# Nanobody variants against a Gelechioidea fatty-acid binding protein

The target is a cytosolic fatty-acid binding proteins domain-containing protein from Gelechioidea.

Target sequence: MSYLGKEYHLESQENFEAFLDTFGPDAPEAFKKAMLNQKAFLKLVKNGDSYTLYTNSVDNTTKELTFKSGVEFDEQLRGNACKTTITVDGNVVTQVQKFDNGVVMTIKREFTDNQLVATITMSQWDGVAKRIYKA

Starting nanobody sequence: QVQLQESGGGLVQAGGSLRLSCAASGNTLSTYDVGWYRQAPGKEREFVAGIIWGLPVYADSVKGRFTISRDNAKNTVYLQMNSLKPEDTAVYYCAAWKLFSPTSYWGQGTQVTVSS

In silico complex, binder last:
């Protein structure tokens, strides 16, 4: 798969501010601004039957998430625990995060040689957000 | 449900420092987003600093002067306030909420008074 090991860098996003509004009535504008202005990257690496997803946080630290396709694991999102499954199916990588309050977030990542489209949906929200990356 | 109690407020001279604490009970704070807000008399409550989706975030007026931290073993969030100014005078509130939840939990507040 030609997208494995390639760095993709965020170029544009659609409806992402509306998605950030779902974070709670007291989520501050400063948080939303930081997320909207993030210079994000993403890289997916395969090692045997395991994958490592590399991303950066808004504070520019690199995050690593190691998983097996389709196998649920416990994820700590900086104090927000969830049950996460990431499934790799060709050029489509689907991440499902189940939070302890019943919310389910889905991130569908569609890779090409030069582009990554990440589509974000969430239970109990009727919108769709996208983040578009270039290699 | 989580209950929050602030402490560490008081009277301090301009240029001084204070450390506020927010102790949580009834649930573990490590699974919550947390924030510090303040309200001066006659003004609306404003955001000061928070740890939201694990990201430390600051209002522009306090960047470089205030530092938020969390000690999960003590179930406590801190606000270190340095280089205090009279305009930092307010009641400071600790708040917590679950990610994507419409409900927030608030402490009773602690008074901070900065004199010139």
């Amino acid at each position: 798969m030609s997208y494995l090991g390639k760095e993709y860098h965020l170029e544009s996003q659609e409806n992402f501010e509306a998605f950030l509004d779902t974070f709670g009535p007291d989520a501050p504008e400063a948080f939303k601004k930081a997320m909207l202005n993030q210079k994000a990257f993403l890289k997916l690496v395969k090692n045997g039957d395991s994958y490592t997803l590399y991303t950066n946080s808004v504070d520019n630290t690199t995050k690593e998430l190691t998983f097996k396709s389709g196998v649920e694991f416990d994820e700590q999102l900086r104090g927000n625990a969830c049950k996460t499954t990431i499934t790799v199916d060709g050029n489509v990588v689907t991440q499902v995060q189940k939070f302890d309050n019943g919310v389910v977030m889905t991130i569908k990542r569609e890779f090409t040689d030069n582009q990554l489209v990440a589509t974000i949906t969430m239970s109990q929200w009727d919108g769709v957000a996208k983040r578009i990356y270039k290699a | 449900q989580v209950q929050l109690q602030e402490s560490g407020g008081g009277l301090v001279q301009a240029g001084g420092s204070l450390r506020l604490s927010c102790a949580a009970s009834g649930n573990t704070l490590s699974t919550y987003d947390v924030g510090w807000y303040r309200q001066a008399p006659g003004k609306e409550r404003e955001f000061v600093a928070g740890i939201i989706w694990g990201l430390p975030v600051y209002a522009d007026s306090v960047k470089g002067r205030f530092t938020i931290s969390r000690d999960n073993a003590k179930n406590t969030v801190y606000l270190q306030m340095n280089s205090l100014k009279p305009e930092d005078t307010a009641v400071y509130y600790c708040a917590a909420w679950k990610l994507f939840s419409p409900t927030s939990y608030w402490g009773q507040g602690t008074q901070v008074t900065v004199s010139s």

All structures and changes in binding are computed predictions, not measurements.

## CDR2 and the hydrophobic surface

The variant p.Trp53Phe is expected to leave affinity about the same, and the starting nanobody remains the parent sequence. The smaller ring keeps target Phe23, Phe31 and Leu77 but no longer reaches Met35 or Met105. Binder Lys98 also loses its salt bridge to target Asp100, so the contacts do not explain the tolerance.

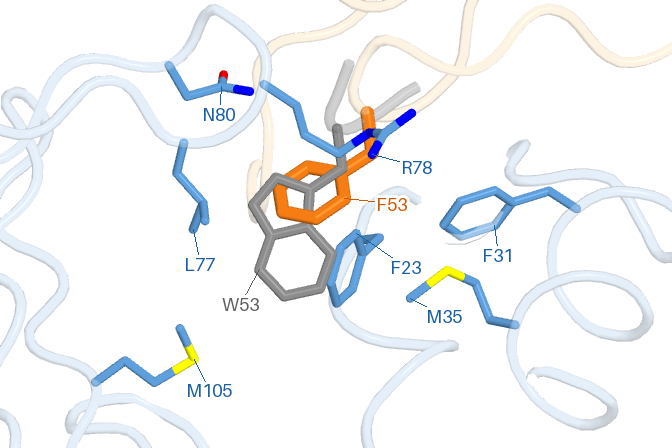
The edit p.Trp53Phe, with the old side chain gray, the new one orange, and target residues including Phe23, Phe31 and Leu77 blue. The close-ups each come from a single predicted structure, whose polar contacts are dashed; the text follows the consensus of the predictions, so the two can differ.

The pair p.Leu55Phe/p.Pro56Ile is expected to enhance affinity greatly and becomes the parent sequence. Binder Leu55 touches only target Val58, whereas phenylalanine also reaches Met35 and Ser57. Binder Pro56 has no steady partner, while isoleucine lies against target Arg78. Broader nonpolar packing plausibly contributes, although neither edit can be credited alone.

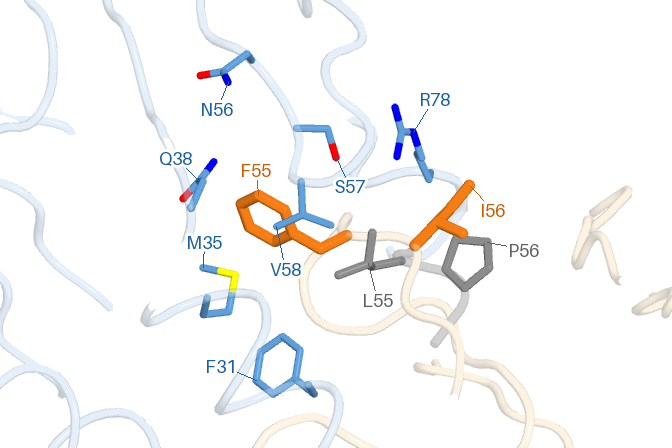
The edits p.Leu55Phe/p.Pro56Ile beside target Met35, Ser57, Val58 and Arg78.

With p.Val57Leu, the complex is predicted to be strongly destabilized. Valine rests on the target's helical Ala30 and Phe31, and leucine keeps only Phe31. This surface appears to suit valine's compact shape better than a longer side chain.

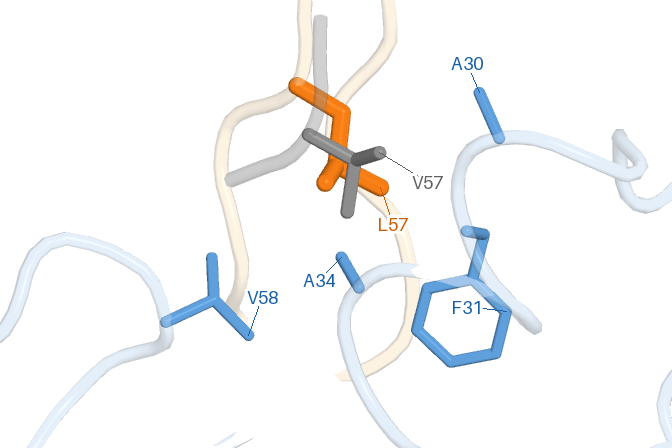
The edit p.Val57Leu near target Ala30, Phe31 and Ala34.

## CDR1 and the tip of CDR3

The edit p.Asp33Gln is expected to reduce affinity. Both side chains hydrogen-bond to target Asn80, but the variant loses the bond from binder Arg70 to the backbone of target Gly79. Aspartate's shorter reach or negative charge may seat this target loop better.

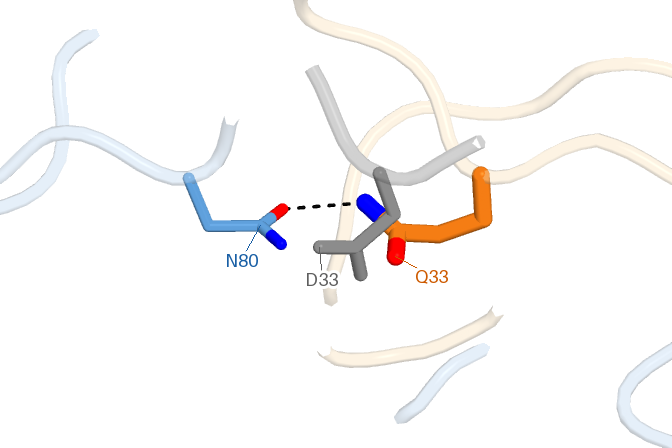
The edit p.Asp33Gln with target Asn80.

In CDR3, p.Phe100Leu is predicted to stabilize the complex and is carried into the parent sequence. Leucine retains target Thr22, Val103 and Met122, gives up Phe19, Phe23 and Met105, and adds Gln124. Meanwhile, binder Trp53 gains target Ile107, binder Tyr37 settles against target Pro25, and the backbone of binder Gly54 bonds to target Lys63. A smaller hydrophobic residue may let the wider interface fit better.

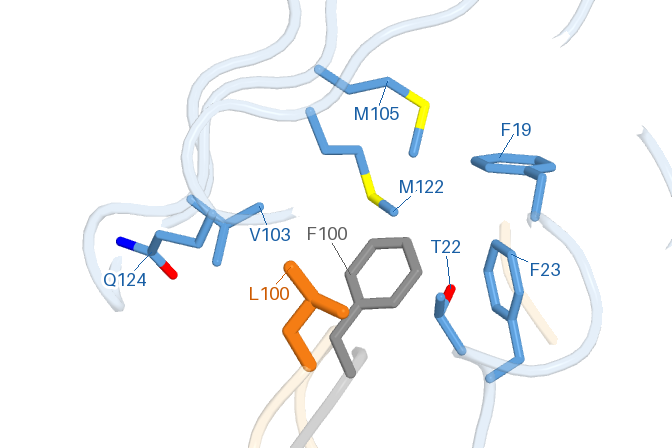
The edit p.Phe100Leu among target Thr22, Phe23, Val103, Met122 and Gln124.

## The CDR2 turn and neighboring loops

The variant p.Ser30Tyr/p.Gly54Asp is expected to hurt considerably. Binder position 30 keeps its backbone bond to target Ala81 and adds packing there. Binder Gly54 bonds through its backbone to target Lys63 and Arg78, while aspartate forms a salt bridge with Lys63, bonds to Arg78 and touches target Leu77. These gains may be outweighed by lost hydrogen bonds from binder Asp33 and Trp53 to target Asn80 and Gln97, respectively.

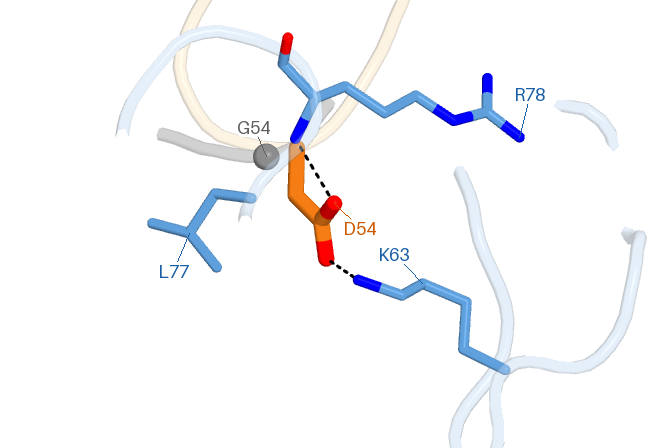
The edit p.Gly54Asp with target Lys63, Leu77 and Arg78.

Combining p.Val57Ile/p.Leu99Tyr is expected to reduce affinity sharply. Binder position 57 trades target Ala34 for Val58, and position 99 trades target Met122 for Met105. Binder Trp53 also loses target Gln97 and Ile107. The added bulk may disturb the fit, but the two effects cannot be separated.

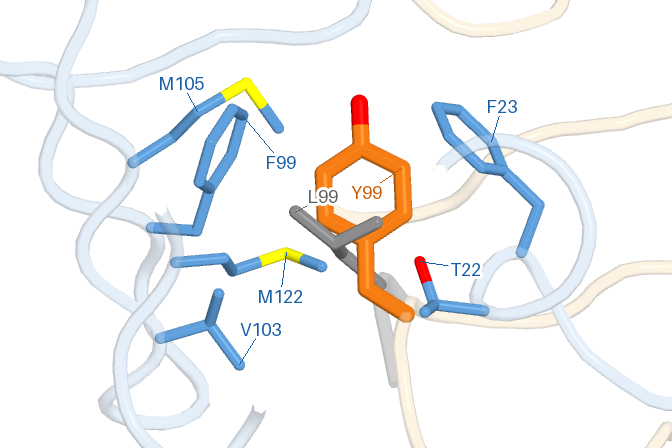
The edit p.Leu99Tyr among target Phe23, Phe99, Val103, Met105 and Met122.

For p.Leu29Ile/p.Gly54Phe, a large destabilization is predicted. Binder Leu29 only grazes target Gly79, and isoleucine finds no lasting contact. Binder Phe54 keeps the backbone bond to target Lys63 and meets Leu77, but loses the bond to Arg78. As with aspartate, any side chain here may interfere with a backbone arrangement that glycine allows.

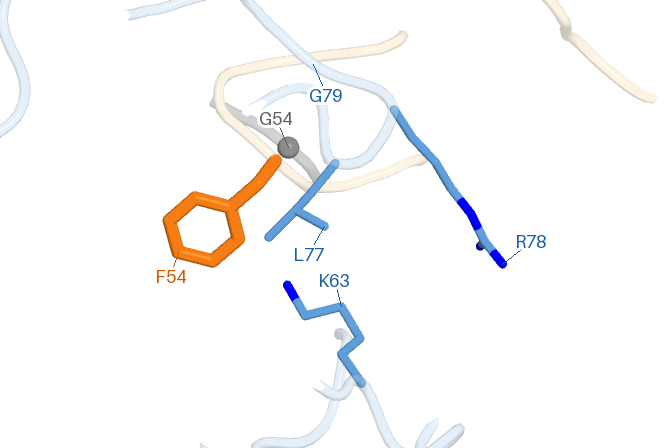
The edit p.Gly54Phe near target Lys63, Leu77, Arg78 and Gly79.

## The base of CDR3

The edit p.Trp97Phe is expected to hurt. Tryptophan lies against target Gly24 and Pro25 and hydrogen-bonds to the Gly24 backbone, whereas phenylalanine touches target Ala27 instead. Phenylalanine lacks the indole NH donor, which probably matters beside this exposed backbone.

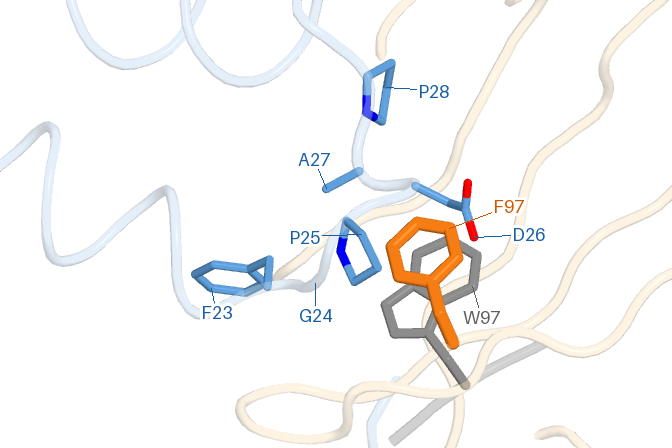
The edit p.Trp97Phe beside target Gly24, Pro25 and Ala27.

## Polar CDR1 contacts and adjacent CDR2 sites

The variant p.Asp33Lys/p.Ile56Leu is predicted to destabilize the complex severely. In the parent sequence, binder Asp33 bonds to target Asn80 and binder Ile56 rests on target Arg78. The variant cannot be placed reliably on the target, so its contacts are unknown. Charge reversal is one possible cause.

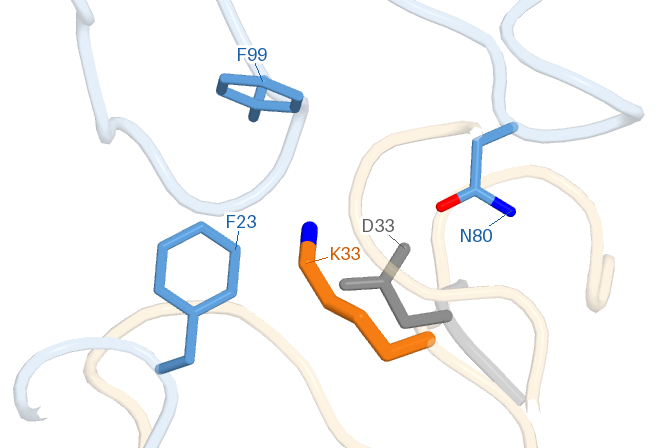
The edit p.Asp33Lys with target Phe23, Asn80 and Phe99.

A large drop in affinity is expected from p.Tyr32Thr/p.Ile56Pro. Binder position 32 keeps its backbone bond to target Asn80, and the restored proline touches target Arg78 as isoleucine does, so the direct contacts offer no explanation. Elsewhere, binder Gly54 and Arg70 lose their bonds to target Lys63 and Gly79, suggesting altered loop geometry.

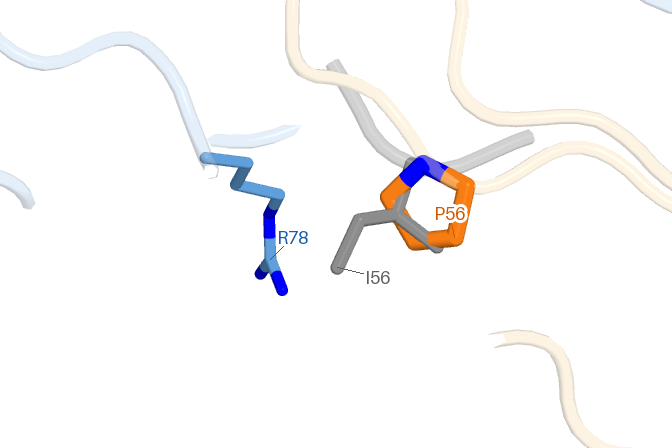
The edit p.Ile56Pro against target Arg78.

Together, p.Asp33His/p.Trp53Phe are expected to hurt substantially. Histidine loses the hydrogen bond to target Asn80 and only brushes that residue and Phe23. Binder Phe53 keeps target Phe23 and Met105 and adds Phe99, but lacks tryptophan's contacts with Phe19 and Ile107 and its bond to Gln97. The earlier neutrality of p.Trp53Phe points toward histidine as the cause, although tryptophan has different partners in this parent sequence.

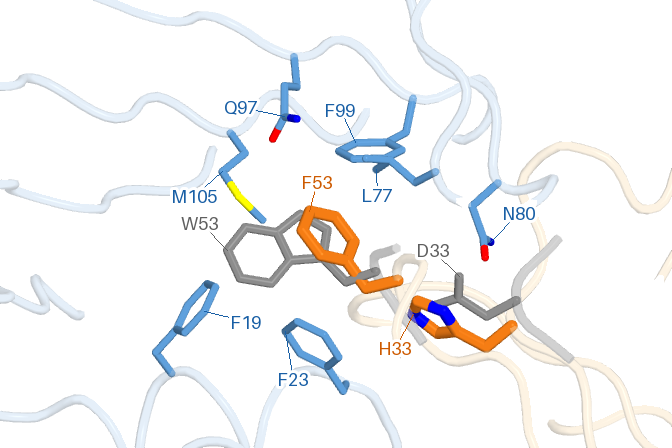
The edits p.Asp33His/p.Trp53Phe among target Phe23, Asn80, Gln97 and Met105.

On its own, p.Thr31Arg is expected to reduce affinity greatly. Threonine touches and hydrogen-bonds to target Asp100, and arginine replaces that bond with a salt bridge. However, binder Tyr37 and Ser104 lose their packing against target Pro25, and binder Trp97 loses its bond to target Gly24. Accommodating the long side chain may cost more than the charge pair returns.

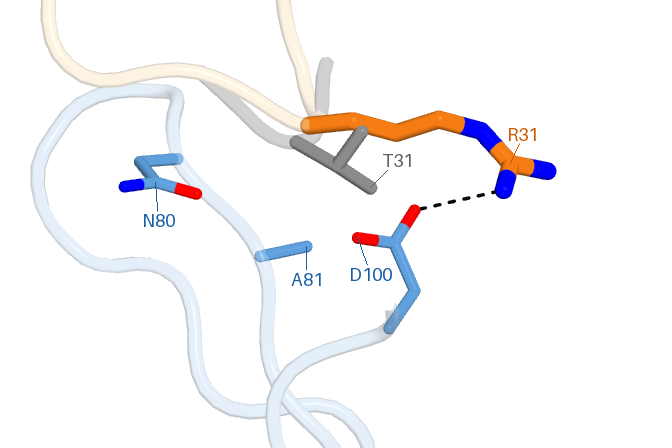
The edit p.Thr31Arg near target Asn80, Ala81 and Asp100.

## CDR2 and CDR3 around target Phe23

The pair p.Gly54Phe/p.Leu99Pro is predicted to destabilize the complex markedly. Binder Phe54 contacts target Leu77, Phe99 and Met105 in place of glycine's backbone bonds. Proline, which has no backbone NH, loses leucine's bond to target Asn101 and makes only faint contacts where leucine packs among hydrophobic residues. The nanobody shifts, and CDR1 loses its bonds to target Asn80, Ala81 and Asp100. Either edit could drive this movement.

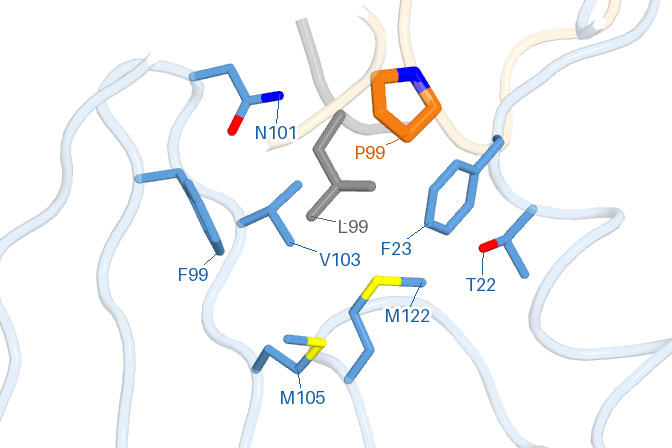
The edit p.Leu99Pro among target Phe23, Phe99, Asn101 and Val103.

With p.Ile52Phe/p.Gly54Asp, affinity is expected to fall steeply. Binder position 52 keeps target Phe31 but exchanges Phe23 for Pro28. Binder Asp54 again forms a salt bridge with target Lys63, and binder Asp33 again loses its bond to target Asn80. That repeated loss suggests a cost of replacing glycine, though no variant isolates it.

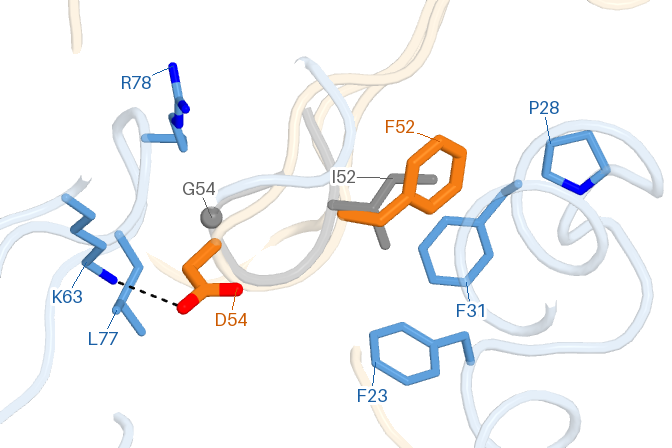
The edits p.Ile52Phe/p.Gly54Asp with target Phe23, Pro28, Phe31, Lys63 and Arg78.

## The whole interface

The best design carries p.Leu55Phe/p.Pro56Ile/p.Phe100Leu and is expected to have much higher affinity than the starting nanobody, with a confidently predicted interface.

Final sequence: QVQLQESGGGLVQAGGSLRLSCAASGNTLSTYDVGWYRQAPGKEREFVAGIIWGFIVYADSVKGRFTISRDNAKNTVYLQMNSLKPEDTAVYYCAAWKLLSPTSYWGQGTQVTVSS

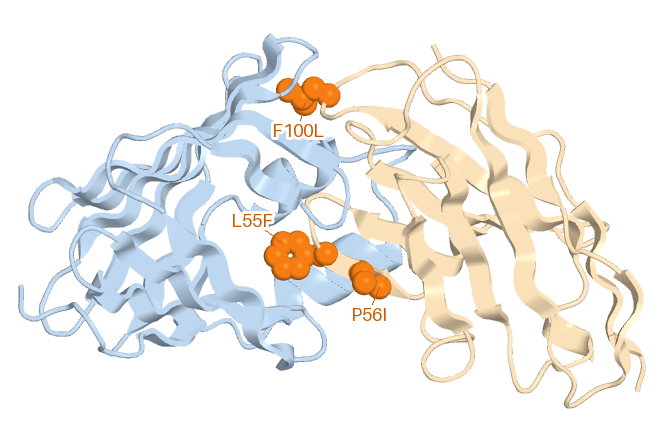
The final complex, with the target pale blue, the binder pale orange, and the side chains changed by p.Leu55Phe/p.Pro56Ile/p.Phe100Leu as orange spheres.

The predictions favor hydrophobic side chains of well-matched size. In CDR2, these are Phe55 against target Met35 and Val58, together with Ile56 against target Arg78, and a compact Val57 on the target helix. An aromatic residue at binder position 53 and binder Leu99 both meet target Phe23, while leucine is preferred to phenylalanine at binder position 100, beside target Val103 and Met122.

Around this packing, they favor keeping the hydrogen bonds: binder Thr31 to target Asp100, binder Asp33 to target Asn80, binder Trp97 to the target Gly24 backbone, and the binder Gly54 backbone to target Lys63 and Arg78. They disfavor longer side chains at binder positions 31, 33 and 57 and, on the evidence of paired edits only, replacing binder Gly54 or Leu99. A new salt bridge is not enough here, since every variant that adds one at an edited site loses contacts elsewhere and is predicted to bind much more weakly.